Mutating a Minibinder Against a PadR Family Regulator

The target is a PadR family transcriptional regulator from Candidatus Bathyarchaeota.

Target sequence: MAKVYSTVPRGFSRFYILHLLKEKPMTGKEIIDEAVKRSGGAWKPSPGLVYPLLGRLLSENLIEEVAEGKFKITSKGEETLTQYVKIQEQIDKQLEVLRKLGFNALTTGKILVEETLDKIVGLTKFFHENLKKFSLETQEKLLTKYKEFLEKELEKIKEKEKQETAKNF

Starting binder sequence: SDANERAFRRNVEVFELLESGLRQYDRHGLELTAEKIRFFRDLTRNLRKLVDFMPDPRQKRRLRRILRRIERVFRALERRFRRENA

Predicted starting complex, target first:
């Protein structure tokens, strides 16, 4: 089994505390200092965050106190940490597959718009194929309405193009 | 706590992206294959496990709410797949 599993939980959490305690027993202060050190200062967990997390880990039997204020990971804690990291890695791989399946807002929206345009094209074809079935007077009225519709749609496109030019200005 | 908040926001974005994609599959009758159904099932199971690991009750409740919506859409897709391949 390779180290391909992320060995470091993402972000500061009770699982990051378990990660640190897997390496060696630590006090709450040592946990805070180590988190600051390893994150290059990006994380500055307070005692008000860390000690409630330690209390929860104790109540879940994921850590144990080996001296006053000093904690170590239990076997159950190690198993829980491993399961969490494995789930995290599996989700990361699944997110990569989602990108290949086109699960992003732009790709999904593009498919919907393209389907709508195909339907519009089909409707215009049906319109023209069936227009000759009507009287010349009716054909004239229908063509006028259709032209007005197309002119309105063209204006919407021109408005969009004008907005694009203004953004670049 | 900033790192926890960023991780939480990323999880919400991932959950909402999945919900949106499944709704598009459902709404527009997009093709379903056994492979896609298996993939969505496995992903939903892993998301449930991830939520169970979250320590913050508020964050957990928010993600569970989104996950219930995802599971509802996924169940509708499974029913459609079974009908089309019965």
């Amino acid at each position: 089994m390779a180290k391909v599993y992320s060995t470091v939980p993402r972000g500061f959490s009770r699982f990051y505390i378990l990660h640190l305690l897997k390496e060696k027993p630590m006090t709450g202060k040592e946990i805070i200092d180590e988190a600051v050190k390893r994150s290059g200062g990006a994380w500055k967990p307070s005692p008000g965050l860390v000690y409630p997390l330690l209390g929860r880990l104790l109540s879940e039997n994921l850590i144990e106190e080996v001296a006053e204020g000093k904690f170590k990971i239990t076997s159950k804690g190690e198993e829980t940490l491993t399961q969490y990291v494995k789930i995290q890695e599996q989700i990361d791989k699944q997110l990569e597959v989602l990108r290949k399946l086109g699960f992003n807002a732009l790709t999904t929206g593009k498919i919907l718009v393209e389907e709508t345009l195909d339907k519009i094209v089909g409707l215009t074809k049906f319109f023209h194929e069936n227009l000759k079935k009507f009287s010349l007077e009716t054909q004239e009225k229908l063509l006028t309405k259709y032209k007005e519709f197309l002119e309105k749609e063209l204006e919407k496109i021109k408005e969009k193009e004008k907005q694009e030019t203004a953004k670049n200005f | 706590s900033d790192a926890n908040e960023r991780a939480f926001r990323r999880n919400v974005e991932v959950f909402e992206l999945l919900e949106s994609g499944l709704r598009q599959y459902d709404r527009h009758g997009l093709e379903l294959t056994a492979e896609k159904i298996r993939f969505f099932r496995d992903l939903t199971r892993n998301l449930r496990k991830l939520v169970d690991f979250m320590p913050d009750p508020r964050q957990k409740r928010r993600l569970r709410r989104i996950l219930r919506r995802i599971e509802r859409v996924f169940r509708a897709l499974e029913r459609r797949f079974r009908r089309e391949n019965a």

All structures and binding changes described here are computational predictions, not experimental observations.

1. The binder mutations S1A and F53L give a variant predicted to bind much more weakly than the starting design, which remains the reference. N-terminal S1 only grazes target L49, whereas F53, in helix 2, nestles among target F15, T80, Q83, Y84 and I87. Losing that ring is the likelier cause, though the variant cannot be placed reliably and neither mutation is tested alone.

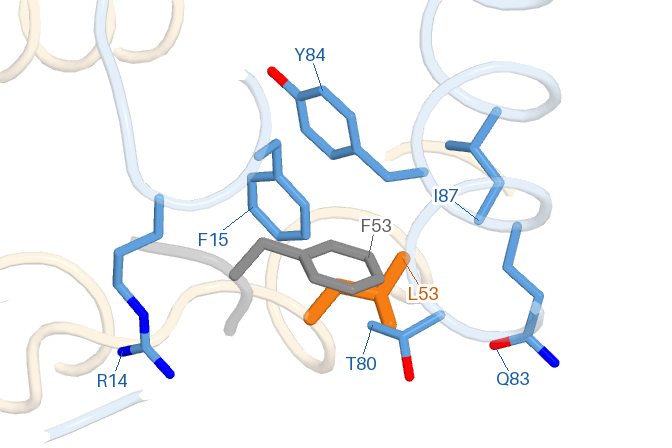
F53L near target F15, Y84 and I87, with the old side chain gray, the new one orange and target residues blue. Each close-up shows one of several predicted models, with close polar atoms joined by dashes; only those that persist from model to model count as bonds in the text.

2. With L22Y in helix 1 and F40Y in helix 2, predicted binding is far weaker. In the reference, F40 rests against target F103, which L22 just brushes. Hydroxyl groups may suit this nonpolar contact poorly, but no dependable complex emerges to show it.

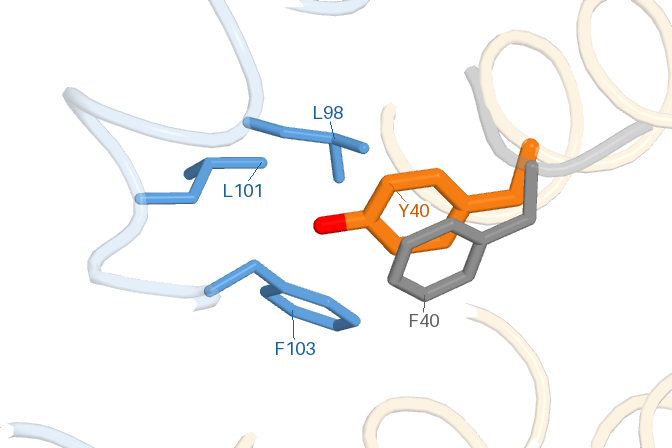
F40Y overlaid on the earlier pose, near target L98, L101 and F103.

3. K49Y alone, in helix 2, is predicted to weaken binding sharply. The lysine lies against target I87, and tyrosine leaves the binder's position uncertain. A rigid ring may not fit where a flexible chain does.

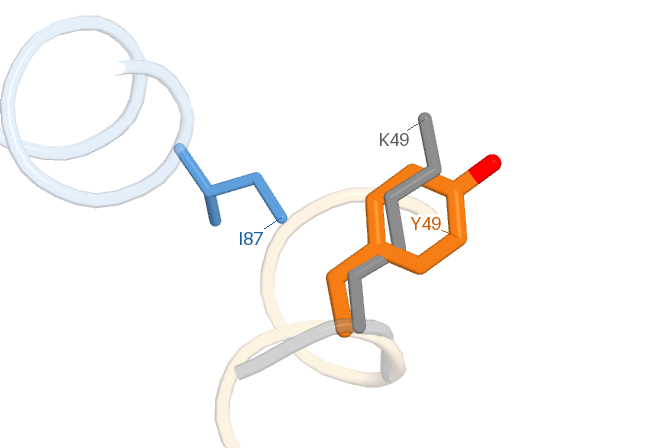
K49Y superimposed on the earlier pose, beside target I87.

4. The helix 1 variant Y25F is predicted to bind about as tightly as the reference and is not kept. Either ring meets target F103, suggesting that the hydroxyl contributes little here.

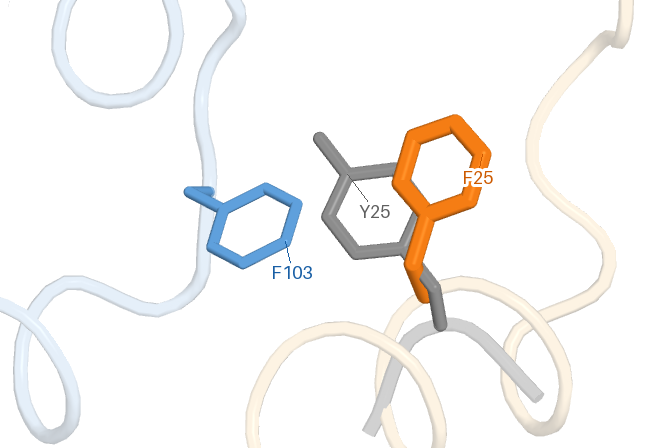
Y25F beside target F103.

5. Introducing G21W into helix 1 makes the design bind much more weakly in the prediction. Glycine scarcely reaches target F103, and the variant has no reliable binding geometry. Tryptophan is plausibly too large for the available space.

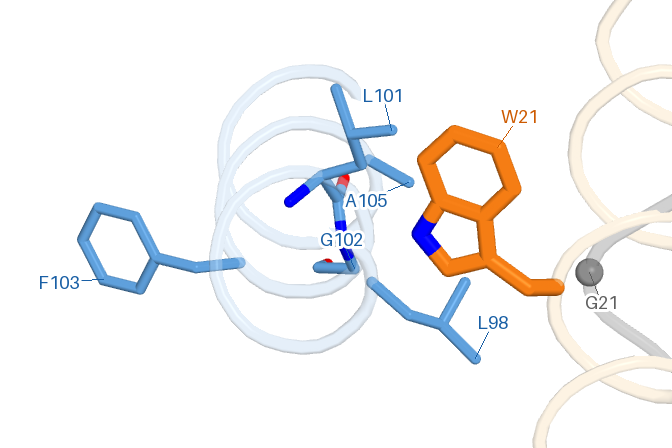
G21W with target L98, L101, G102, F103 and A105.

6. The N11Y variant, altered in helix 1, is predicted to bind more tightly and becomes the reference. Asparagine has no lasting contact, but tyrosine packs against target F12. Binder N4 and A7 also settle against F12, and N4 gains a hydrogen bond to the backbone of target S13. The added ring appears to help seat the start of the helix on this target loop.

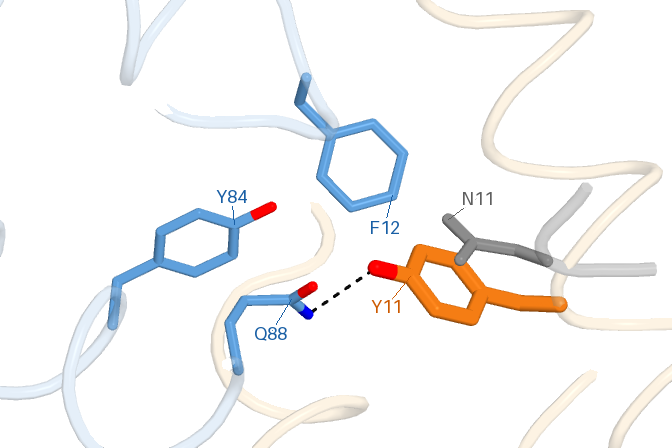
N11Y with target F12, Y84 and Q88.

7. Combining L17V in helix 1 with N46Q in helix 2 greatly weakens predicted binding. In the reference, L17 contacts target I111, while N46 hydrogen-bonds to target Q90 and Q94 and touches I91. Shortening one side chain and lengthening the other could spoil either fit, but the new contacts are uncertain.

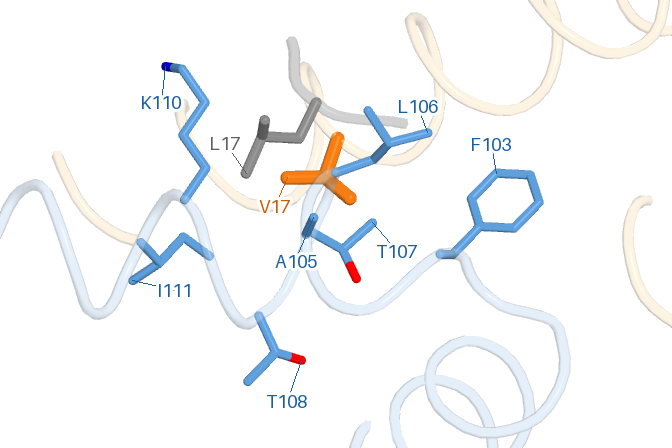
L17V overlaid on the earlier pose, near target L106, T107 and I111.

8. A variant carrying L17Y and, in helix 2, L43N is predicted to bind far more weakly. The leucines lie against target I111 and Q94, respectively, and their replacements yield no trustworthy arrangement. Extra bulk at 17 or lost nonpolar surface at 43 could be responsible.

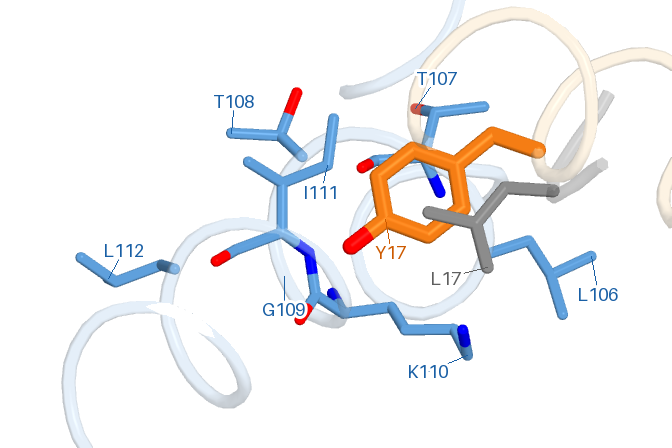
L17Y superimposed on the earlier pose, alongside target L106 through L112.

9. Together, F8Y and G21V in helix 1 tighten predicted binding, and both enter the reference. Residue 8 only skims target F12 with either ring, but V21 now packs against target L98 and G102. Binder L17 and L18 also gain target L98, and binder L30 gains target A105, while Y25 and F40 release target F103. Valine probably fills a space that tryptophan overfills, although its effect is not separated from that of F8Y.

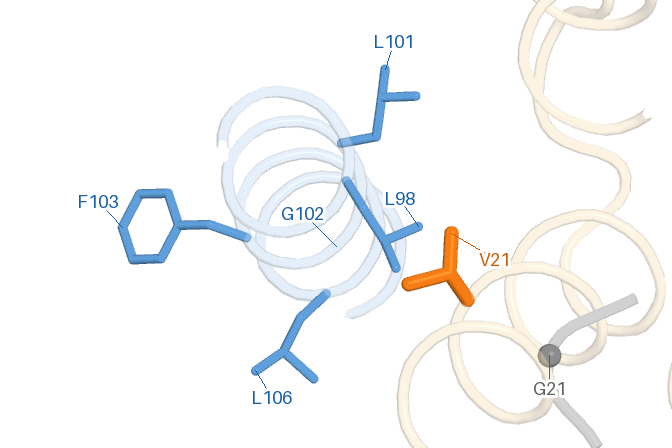
G21V with target L98, L101, G102, F103 and L106.

10. The helix 2 pair F39M and L43Y gives a design expected to bind much more weakly. F39 originally spans target Q94, V97, L98 and L101, with L43 against Q94 and L98. The variant docks differently, with M39 on target L95 and Y43 on target L98. This patch seems to prefer the original arrangement of a broad ring beside a leucine.

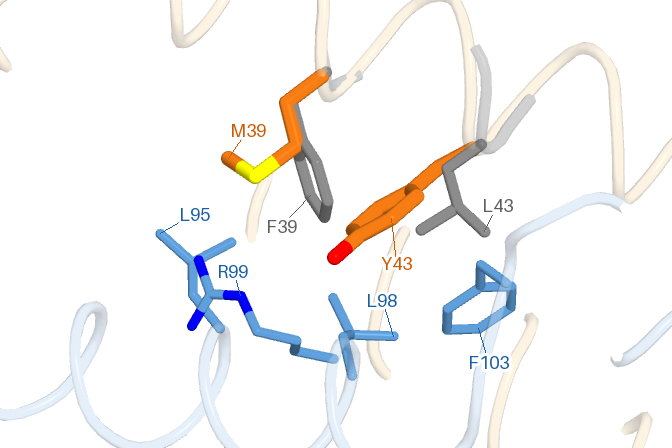
F39M and L43Y near target L95 and L98, with the old binder overlaid on the new pose.

11. When the reversal Y8F accompanies F53Y, the binder is predicted to bind far more weakly. Y8 has only a glancing contact with target F12, while F53 occupies the site around target F15 and Y84. Burying a hydroxyl there may be costly, but the variant's placement is unresolved and Y8F may also contribute.

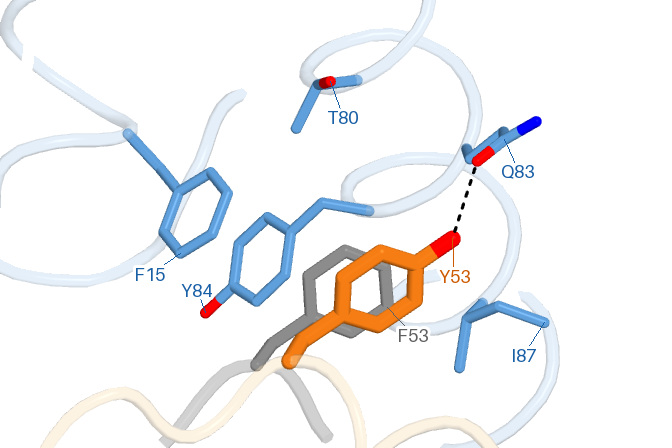
F53Y among target F15, T80, Q83, Y84 and I87.

12. With H28W at the end of helix 1 and M54V in the loop after helix 2, the design is predicted to bind more tightly. Tryptophan retains histidine's contact with target G109 and also reaches V113, while residue 54 stays against target F12. The larger ring's nonpolar reach is a plausible explanation, though valine may help too. Both mutations join the reference.

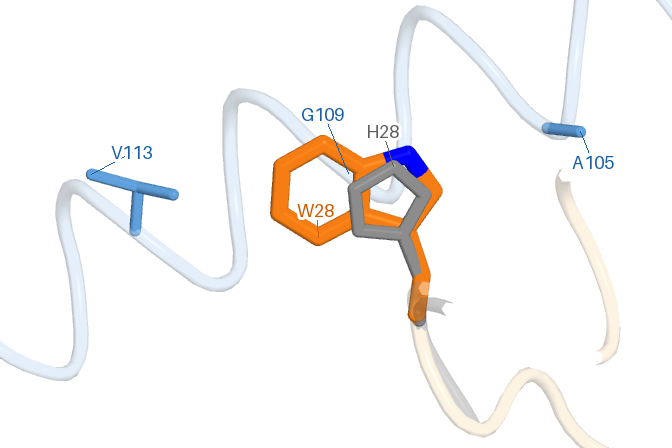
H28W with target A105, G109 and V113.

13. On its own, F53G causes a large loss of predicted affinity. Glycine keeps none of the ring's packing against target F15, T80, Q83 and Y84, and the binder adopts a different pose. This supports a role for F53 as an anchor, although glycine may also destabilize the helix.

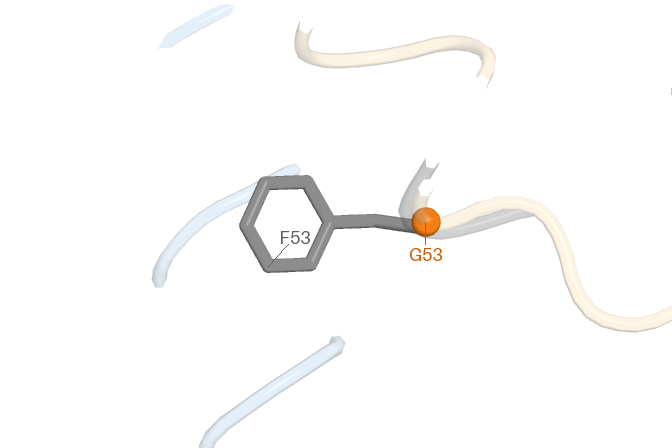
F53G, with the old binder superimposed on the new pose.

14. Much weaker binding is predicted for Q24F, in helix 1, paired with V54L. Residue 24 moves from target A105 to I91, and residue 54 loses target F12. As the binder shifts, its S1, A3 and N4 lose contacts with target L49, P9 and S13, respectively. Either larger side chain might drive the displacement.

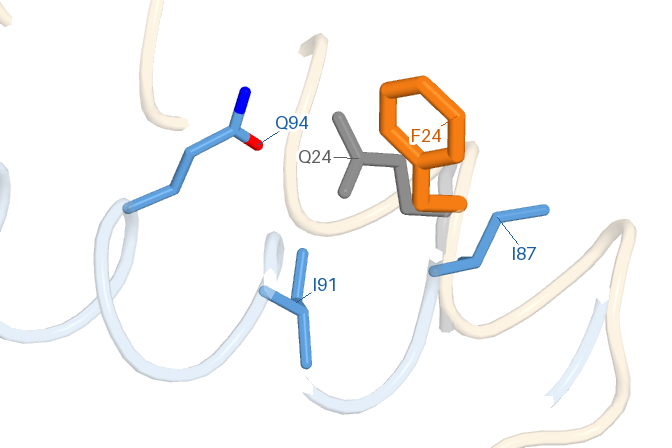
Q24F near target I87, I91 and Q94, with the old binder laid over the new pose.

15. The variant with F39Y and K49R is predicted to bind much more weakly. Of the target patch that F39 covers, Y39 retains only L98, and R49 loses lysine's contact with target I87. A hydrogen bond from binder Y11 to target Q88 also disappears. Preserving aromatic character and charge is apparently not enough to preserve this fit.

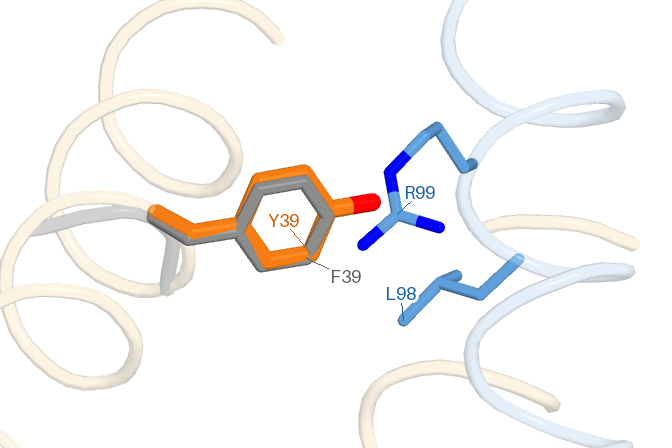
F39Y near target L98 and R99, with the old binder overlaid on the new pose.

16. Pairing Q24N with L50R, in helix 2, lowers predicted affinity steeply. The shorter N24 slips to the fringe of target A105. R50 keeps leucine's contact with target I91 and adds Y84, but brings a charge to a largely nonpolar surface, which may be unfavorable. Binder S1 and N4 also lose contacts.

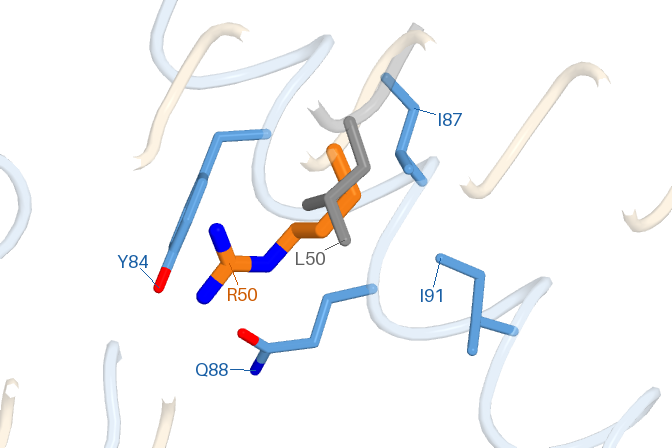
L50R with target Y84, I87, Q88 and I91.

17. Y8W and V21Y produce a variant predicted to bind far more weakly. The binder shifts, taking residue 8 from the edge of target F12 to L112, and residue 21 from target L98, L101 and G102 to Q94, L95 and L98. As with G21W, a large ring at 21 may be hard to accommodate, though W8 could share responsibility.

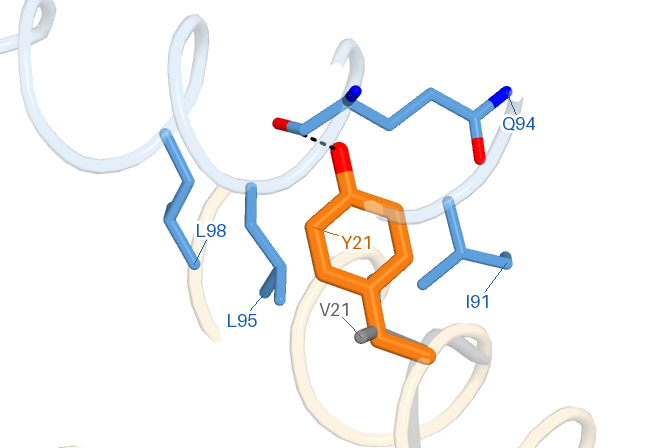
V21Y near target Q94, L95 and L98, with the old binder superimposed on the new pose.

18. For A3S in helix 1 with Q59Y in helix 3, computed binding is much weaker. In the reference, A3 tucks against target P9 and W43, and Q59 grazes target F12. The variant sits differently, with neither new residue in steady contact. Serine may suit alanine's nonpolar niche poorly, but the two effects cannot be separated.

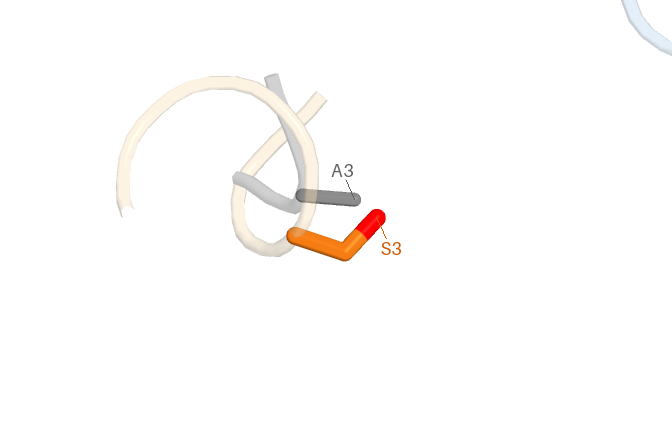
A3S, with the old binder laid over the new pose.

The best design is variant 12, which carries F8Y, N11Y, G21V, H28W and M54V and is predicted to bind much more tightly than the starting design.

Final binder sequence: SDANERAYRRYVEVFELLESVLRQYDRWGLELTAEKIRFFRDLTRNLRKLVDFVPDPRQKRRLRRILRRIERVFRALERRFRRENA

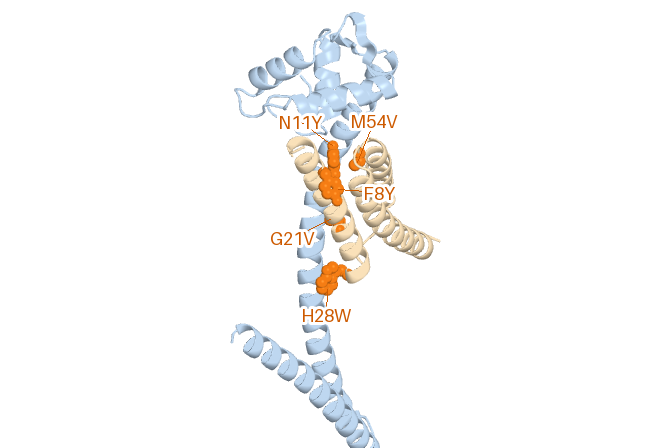
The final complex, with the target pale blue, the binder pale orange and side chains that differ from the start as orange spheres.

The predictions favor a binder that lays two helices along the target's largely nonpolar helical surface while holding the loop around target F12. On helix 1, they favor tyrosine at 11, which in the final complex packs against F12 and hydrogen-bonds to target Y84 and Q88. Nearby, the binder's small A3 and A7 and hydrogen-bonding N4 engage the same loop. A compact valine at 21, facing target L98 and G102, and a broad tryptophan at 28, reaching target V113, are also favored, though each arrives with a second mutation.

On helix 2, the predictions favor keeping the original residues: phenylalanine at 53 near target F15 and Y84, phenylalanine at 39 and leucine at 43 over target Q94 and L98, asparagine at 46 for hydrogen bonds, lysine at 49 against target I87, and leucine at 50 against target I91. Single mutations argue against tryptophan at 21, tyrosine at 49 and glycine at 53. Paired mutations suggest, less firmly, avoiding added hydroxyls at 3, 39, 40 and 53, and polar or charged replacements for the leucines at 43 and 50.